CarH is a helix-turn-helix transcriptional repressor from Desulfovibrionaceae, and the sequence used here may be just one domain of it. Its site for our nanobody is mostly helical, with aromatic and aliphatic side chains beside a loop whose backbone offers hydrogen bonds.

Target sequence: MTDAPRSKTWKIGQIAELVGLKPFVLRYWETEFPQLAPIRTPKGQRVYTEEHLRLIRIIQRCMHEEGMTLEGTRRRLAEGERRDALKTMVERELLSIRSLLDPEDAP

Starting nanobody: EVQLVESGGGLVQPGRSLTLSCAASGFDFEYVRTGWYRQAPGKQRELVAAIMFNNTEYADSVKGRFTISRDNAKNSIYLQMNSLRPEDTALYYCAAGVYPGGQDQYWGQGTQVTVSS

In silico complex, binder last:
């Protein structure tokens, strides 16, 4: 079928530099935006994913371009989560329907 | 490195106005909770005004008299203090990253405001 791209991860210093922030800013944002909770390695290091990068960019846009409040920014992130979950559910249903029409493609 | 530099303090008569400035280097003010705190002799340091995103917050004692603002291009915050009273006399500090449970707090050295006849 298709190869999914490998997930890229960053340590806090790397992702901070990539997005033009200091690490303490990201640590602060984690307290305000639960969606930014990093993955922790067994040694306790924070690692961040491409999804975290996407979320950080959304927050930056909310602040810079849209002038949103903290609450408004949280709502924007929550709406994105619900939309992603709905999209996944719809895709799963469509694949299930396709399986009924063509059993040879069924997983 | 993170640095915060306050300016604009001084001696003023009651009823007059004063503008405090704080310039940041090493980070952008727009991305963190920043603001002004003050400490009068013998008292605890208290919040005066804070700004985060487009939310502002003021101590009850200064509402309607003080205004906080941020200029992202100059990476600075300001405190416009109108109708000054003797009880506003204090050392005023610029601060960034001050929140419950936070480990990274940055403070300036403070600028003195004295309101006296």
């Amino acid at each position: 079928m298709t190869d999914a791209p490998r997930s890229k991860t960053w340590k806090i210093g790397q992702i901070a530099e990539l997005v033009g922030l200091k690490p303490f800013v990201l640590r602060y944002w984690e307290t305000e935006f639960p969606q930014l909770a990093p993955i922790r390695t067994p040694k306790g290091q924070r690692v961040y994913t491409e999804e975290h990068l996407r979320l950080i960019r959304i927050i930056q846009r909310c602040m810079h371009e849209e002038g949103m409040t903290l609450e408004g920014t949280r709502r924007r992130l929550a709406e994105g989560e619900r939309r992603d979950a709905l999209k996944t559910m719809v895709e799963r249903e469509l694949l299930s329907i396709r399986s009924l029409l063509d059993p040879e493609d069924a997983p | 490195e993170v640095q915060l530099v306050e300016s604009g303090g001084g001696l003023v008569q009651p009823g007059r106005s004063l503008t405090l400035s704080c310039a940041a280097s090493g980070f952008d003010f727009e991305y963190v909770r920043t603001g002004w705190y003050r400490q009068a002799p013998g008292k605890q340091r208290e919040l005066v005004a804070a700004i985060m995103f487009n939310n502002t917050e003021y101590a009850d004692s200064v509402k309607g008299r003080f205004t906080i603002s941020r200029d992202n291009a100059k990476n600075s915050i300001y405190l416009q203090m109108n109708s000054l009273r003797p009880e506003d006399t204090a050392l005023y500090y610029c601060a960034a990253g001050v929140y419950p449970g936070g480990q990274d707090q940055y403070w300036g050295q403070g600028t003195q405001v004295t309101v006296s006849s």

Numbering runs sequentially along each chain, without an antibody scheme. All structures and binding outcomes here are computed predictions, not measurements.

At the start, the binder's CDR1 and CDR3 loops gather around target Phe24 and Tyr28, while CDR2 sets Phe53 among target Phe33, Met63 and Leu70. Each candidate makes replacements in the working design, the best binder so far, and is compared with it.

## Candidate 1: positions 32 and 52

Problem: What does p.Val32Leu/p.Met52Lys, in CDR1 and CDR2, do to the starting design?

Solution: It ranks lower and is dropped. Binder Val32 rests against target Phe24, Val25 and Tyr28, and binder Met52 shares that tyrosine. The variant has no reliable pose, so extra bulk or charge on this nonpolar patch is only a possible cause.

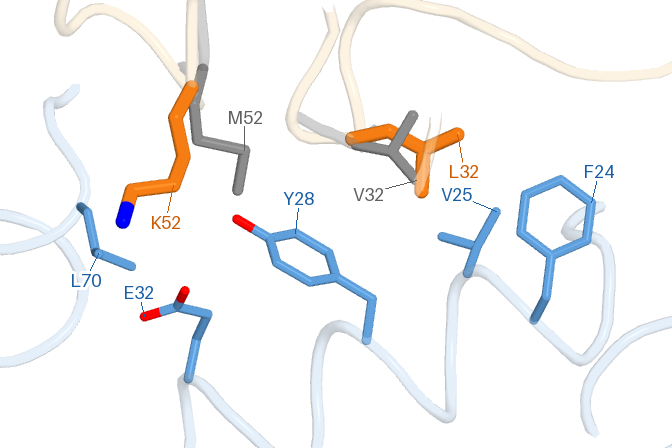
The p.Val32Leu/p.Met52Lys replacements near target Phe24, Val25 and Tyr28, with old side chains gray, new ones orange and target residues blue. Throughout, dashed lines are the polar contacts of just the one model drawn; some don't hold up in repeat predictions, and the text doesn't count them.

## Candidate 2: position 54

Problem: How does a shorter polar side chain in CDR2, p.Asn54Ser, fare?

Solution: It comes out ahead in the prediction and becomes the working design. Like the asparagine, Ser54 lies against target Gly67 and hydrogen-bonds to its backbone. It also bonds to the backbone of target Met68, through both side chain and main chain, perhaps because serine lets the loops draw closer. Meanwhile, binder Phe53 trades target Ile59 for Cys62, and binder Glu30 loses its hydrogen bond to target His64.

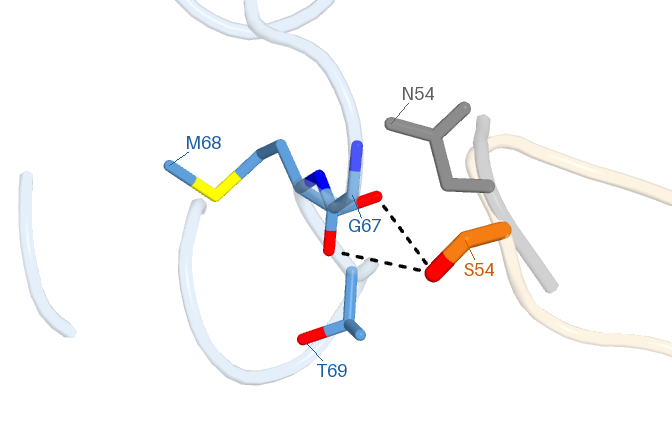
The p.Asn54Ser replacement beside target Gly67, Met68 and Thr69.

## Candidate 3: position 97

Problem: What happens when p.Gly97Pro stiffens CDR3?

Solution: The calculation strongly disfavors it, so glycine stays. Binder Gly97 only grazes target Tyr28, and the variant cannot be placed with confidence. Proline adds bulk and restricts the backbone, which the present neighbors may not accommodate.

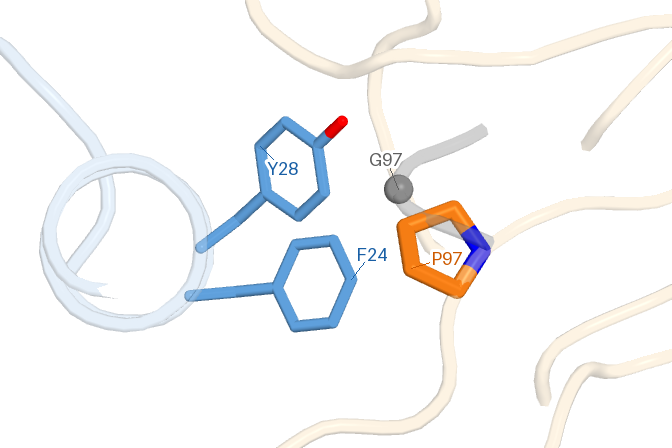
The p.Gly97Pro replacement with target Phe24 and Tyr28.

## Candidate 4: position 32

Problem: Does an aromatic ring in CDR1, p.Val32Phe, suit the site?

Solution: It ranks far lower and is set aside. The ring keeps valine's contacts with target Val25 and Tyr28 and adds target Phe24. However, binder Arg33 leaves target Tyr28, and binder Asp104 loses target Phe24 and its salt bridge to target Arg27. The larger residue probably crowds its neighbors away.

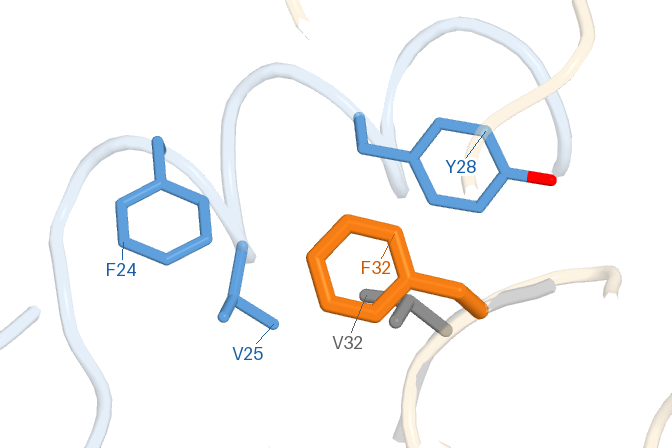
The p.Val32Phe replacement among target Phe24, Val25 and Tyr28.

## Candidate 5: position 100

Problem: What comes of a more flexible, polar residue in CDR3, p.Pro100Asn?

Solution: The ranking is about the same, and proline stays. Binder Pro100 has no lasting contact, and asparagine merely brushes target Thr31, suggesting a peripheral position.

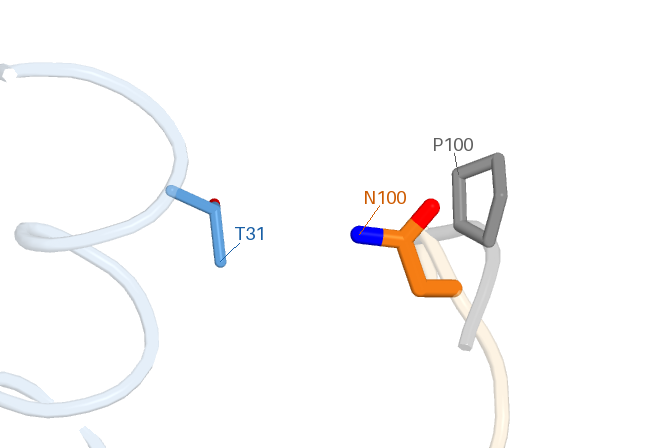
The p.Pro100Asn replacement near target Thr31.

## Candidate 6: position 30

Problem: Does removing a CDR1 charge with p.Glu30Asn matter?

Solution: Predicted binding is essentially unchanged, so the working design stands. Glutamate skims target Met63 and His64, whereas asparagine hydrogen-bonds to the backbone of that methionine. The new bond may simply replace one with water.

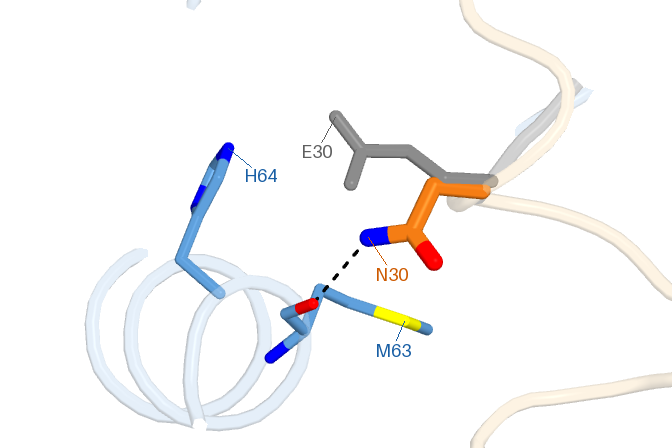
The p.Glu30Asn replacement beside target Met63 and His64.

## Candidate 7: positions 99 and 104

Problem: How does CDR3 respond to p.Tyr99Phe/p.Asp104Tyr?

Solution: The pair is predicted to impair binding and is not kept. Binder residue 99 moves from target Tyr28 and Thr31 to target Phe24. Binder Tyr104 holds neither aspartate's contact with target Phe24 nor its salt bridge to target Arg27. Binder Gln105 now meets target Phe24, and binder Glu30 bonds to target His64, apparently without compensating for the rearrangement.

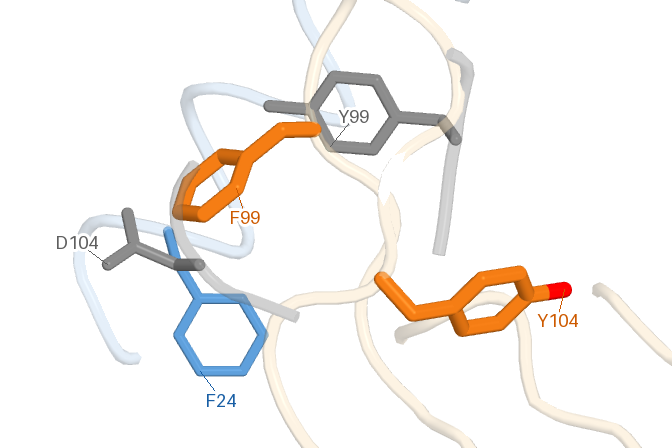
The p.Tyr99Phe/p.Asp104Tyr replacements near target Phe24, with the old binder laid onto the new pose.

## Candidate 8: positions 53 and 104

Problem: What is the effect of p.Phe53Pro/p.Asp104Tyr, in CDR2 and CDR3?

Solution: It comes out far behind in the prediction and is discarded. Binder Phe53 normally nestles among target Phe33, Cys62, Met63, Met68, Thr69, Leu70 and Thr73. Proline is unlikely to fill that pocket, and tyrosine cannot keep the salt bridge to target Arg27. No dependable pose emerges, and the two effects cannot be separated.

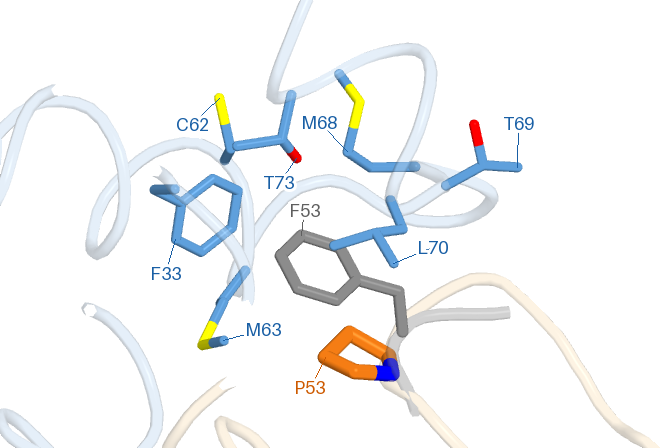
The p.Phe53Pro replacement laid onto the earlier pose, near target Phe33, Met63 and Leu70.

## Candidate 9: positions 53 and 97

Problem: What if p.Phe53Tyr/p.Gly97Arg adds a hydroxyl to CDR2 and a charge to CDR3?

Solution: This candidate ranks far lower and goes no further. Its placement is uncertain. The hydroxyl may be costly to bury in the largely nonpolar pocket around binder Phe53, or arginine may not fit where glycine just reaches target Tyr28.

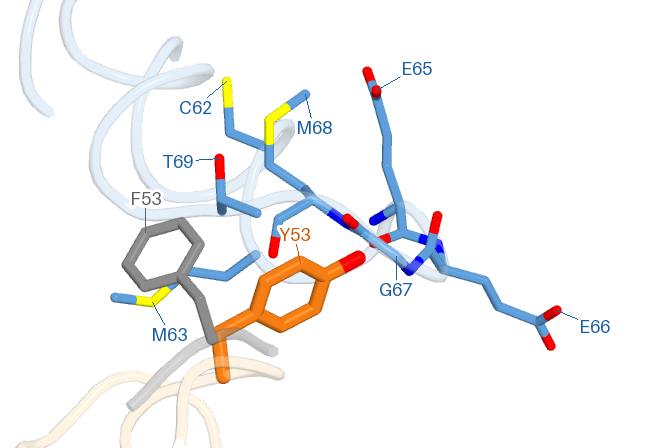
The p.Phe53Tyr replacement laid onto the earlier pose, near target Cys62, Met63 and Met68.

## Candidate 10: positions 34 and 105

Problem: Where does p.Thr34Val/p.Gln105Tyr, in CDR1 and CDR3, rank?

Solution: It ranks lower, leaving the working design in place. Neither position touches the target consistently before or after, so the contacts do not explain the result.

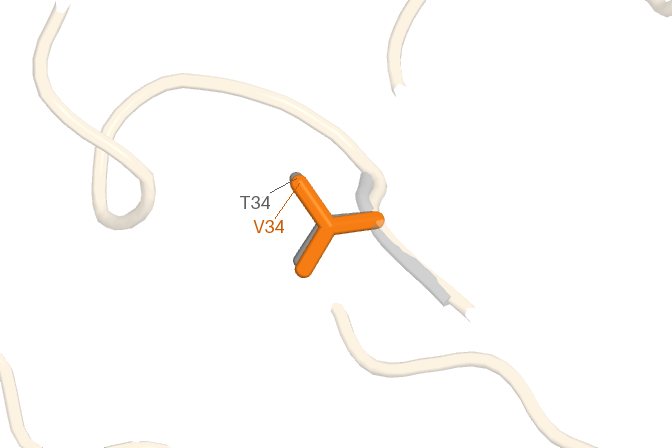
The p.Thr34Val replacement, with no target residue close enough to draw.

## Candidate 11: positions 30 and 52

Problem: How do CDR1 and CDR2 fare with p.Glu30Met/p.Met52Val?

Solution: The calculation favors the pair, and both join the working design. Where glutamate made only glancing contact, binder Met30 leans on target His64, as binder Tyr31 now does too. Binder Val52 keeps methionine's contact with target Tyr28 and adds target Leu70. Better nonpolar packing is a plausible reason, though neither replacement can take sole credit.

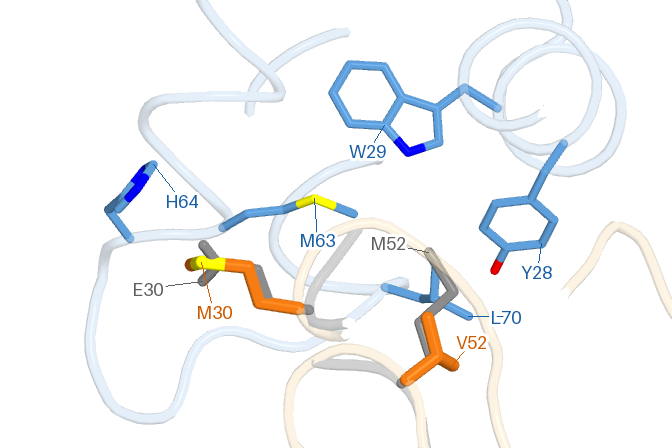
The p.Glu30Met/p.Met52Val replacements with target Tyr28, Met63, His64 and Leu70.

## Candidate 12: positions 97 and 104

Problem: What does p.Gly97Pro/p.Asp104Lys do in CDR3?

Solution: It is predicted to improve binding, and both replacements are carried forward. Glycine hardly reached target Phe24, but proline sits against both that ring and target Tyr28. Binder Lys104 has no stable partner, giving up target Phe24 and the salt bridge to target Arg27. Binder Met30 gains target Met63, while binder Val52 eases away from target Tyr28 and Leu70.

Proline ranked far lower in candidate 3, so its effect seems to depend on the residues at binder positions 30, 52 or 104.

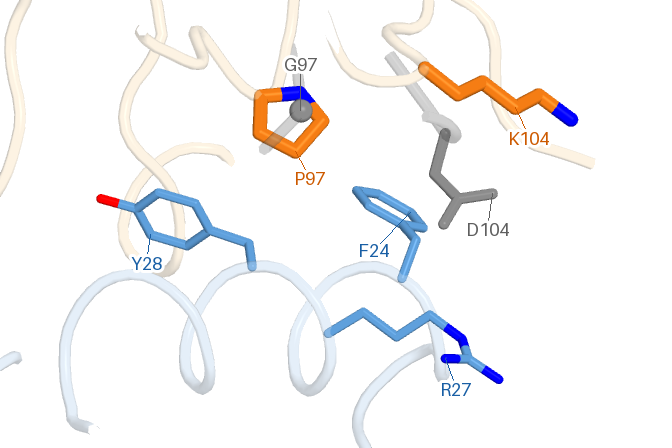
The p.Gly97Pro/p.Asp104Lys replacements beside target Phe24, Arg27 and Tyr28.

## Candidate 13: position 53

Problem: Can an aliphatic side chain, p.Phe53Leu, stand in for the CDR2 ring?

Solution: It is heavily disfavored by the calculation, and phenylalanine stays. The variant yields no trustworthy pose. Leucine is hydrophobic too, so the pocket around target Phe33, Met63 and Leu70 seems to need the ring's size or flatness.

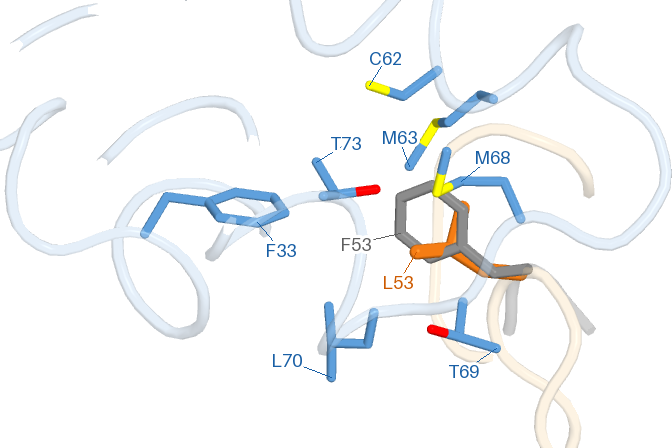
The p.Phe53Leu replacement laid onto the earlier pose, among target Phe33, Met63 and Leu70.

## Candidate 14: position 26

Problem: What follows from an acidic residue in CDR1, p.Gly26Asp?

Solution: The candidate falls far behind in the prediction and is dropped. Both residues only brush target Lys22, so contacts offer no explanation. Glycine may allow a loop shape that aspartate strains.

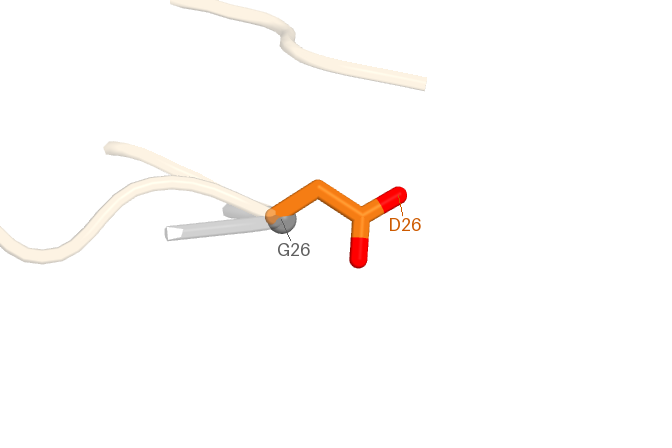
The p.Gly26Asp replacement, with the old binder laid onto the new pose and no target residue close enough to draw.

## Candidate 15: positions 27 and 54

Problem: What if p.Phe27Met/p.Ser54Tyr takes a ring from CDR1 and adds one to CDR2?

Solution: Binding is predicted to be greatly impaired, and neither is kept. Binder Phe27 rests on target Phe24, while binder Ser54 bonds to the backbone of target Gly67 and Met68. With no convincing pose for the variant, lost aromatic packing and crowding at the loop both remain possible.

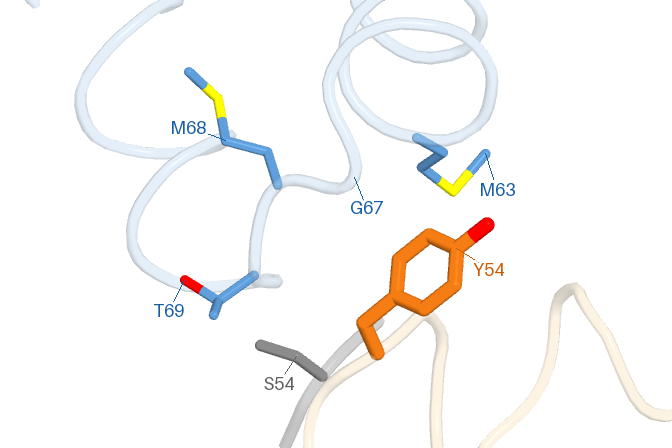
The p.Ser54Tyr replacement near target Met63, Gly67, Met68 and Thr69.

## Candidate 16: positions 30 and 52

Problem: What happens when p.Met30Glu/p.Val52Met restores two starting residues?

Solution: It ranks far lower, so binder Met30 and Val52 remain. The first lies against target Met63 and His64, and the second lightly touches target Tyr28. The variant has no reliable pose. As in candidate 3, binder Pro97 is combined with Glu30 and Met52, which suggests that proline needs Met30, Val52 or both, and that Lys104 alone is not enough.

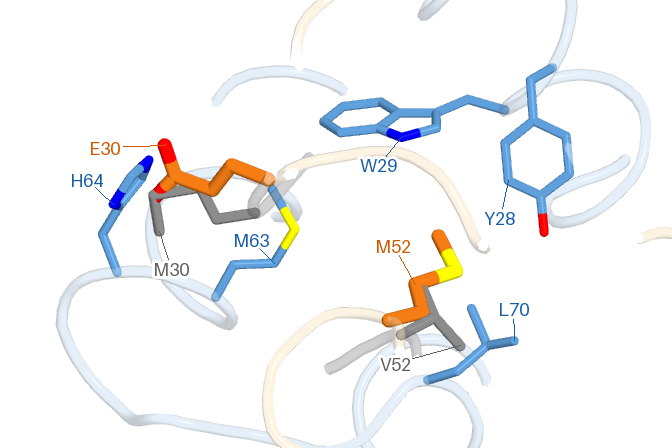
The p.Met30Glu/p.Val52Met replacements with target Tyr28, Met63, His64 and Leu70.

## Candidate 17: positions 30 and 54

Problem: How does p.Met30Glu/p.Ser54Gly, in CDR1 and CDR2, compare?

Solution: It is disfavored by the calculation and not adopted. Glutamate loosens methionine's contacts with target Met63 and His64. Glycine keeps the main-chain bond to target Met68 but lacks serine's side-chain bonds. Binder Tyr31, Phe53 and Asn55 lose target His64, Cys62 and Thr69, respectively, although binder Arg33 gains a backbone hydrogen bond with target Tyr28.

A pose survives here with binder Glu30, hinting that Met52 is what conflicts with Pro97, perhaps because both approach target Tyr28.

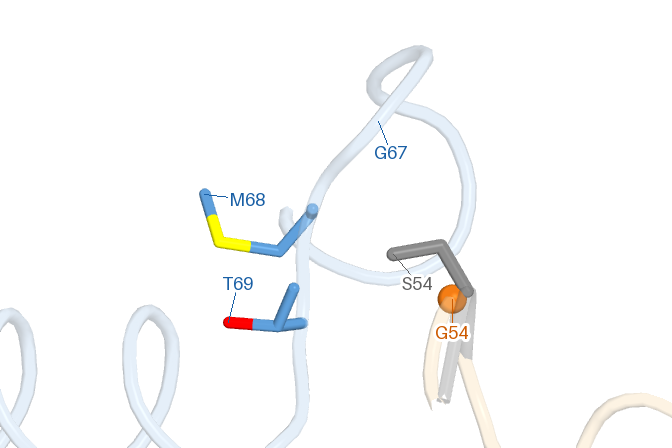
The p.Ser54Gly replacement beside target Gly67, Met68 and Thr69.

## Candidate 18: position 97

Problem: What does a branched side chain, p.Pro97Val, do in CDR3?

Solution: The two come out about level in the prediction, and proline stays. Both contact target Phe24 and Tyr28, so compact nonpolar bulk may matter more than proline's rigidity.

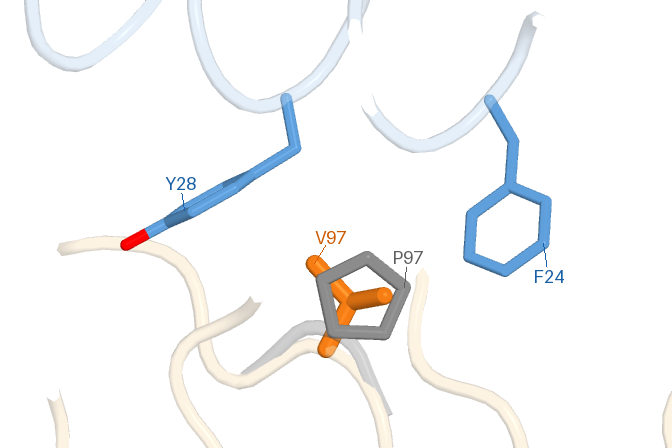
The p.Pro97Val replacement with target Phe24 and Tyr28.

## Candidate 19: position 53

Problem: How does p.Phe53Ile, which branches next to the CDR2 backbone, fare?

Solution: It ranks far lower, and phenylalanine is retained. The variant cannot be placed reliably. Like leucine, isoleucine probably fails to span the pocket lined by target Phe33, Met63 and Leu70.

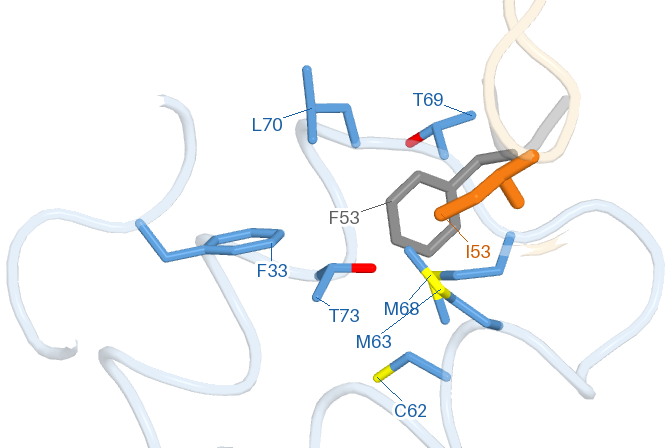
The p.Phe53Ile replacement laid onto the earlier pose, among target Phe33, Met63 and Leu70.

## What CarH wants from a binder

The best design overall is candidate 12, carrying p.Glu30Met/p.Met52Val/p.Asn54Ser/p.Gly97Pro/p.Asp104Lys. It ranks far higher than the start, and its interface is predicted with confidence.

Final nanobody: EVQLVESGGGLVQPGRSLTLSCAASGFDFMYVRTGWYRQAPGKQRELVAAIVFSNTEYADSVKGRFTISRDNAKNSIYLQMNSLRPEDTALYYCAAPVYPGGQKQYWGQGTQVTVSS

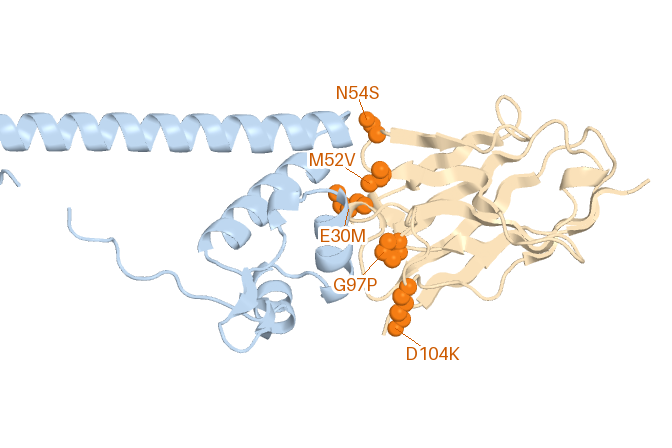
The final complex, with the target pale blue, the binder pale orange and side chains that differ from the start as orange spheres.

In CDR2, the predictions favor phenylalanine at binder position 53 for the hydrophobic pocket, and a small hydrogen-bonding serine at 54 for the backbone of target Gly67 and Met68. Binder Asn55 adds bonds to target Leu70 and Glu71.

Target Phe24 and Tyr28 are covered by binder Phe27, Tyr99 and Tyr106, together with compact nonpolar residues: valine at 32 and proline or valine at 97. Proline is favored only alongside the binder's Met30 and Val52 pair, whose methionine joins binder Tyr31 against target Met63 and His64. In this setting, the salt bridge to target Arg27 appears dispensable.

In the binder, the predictions argue against leucine or isoleucine at 53, phenylalanine at 32, aspartate in place of Gly26, and Pro97 combined with Glu30 and Met52.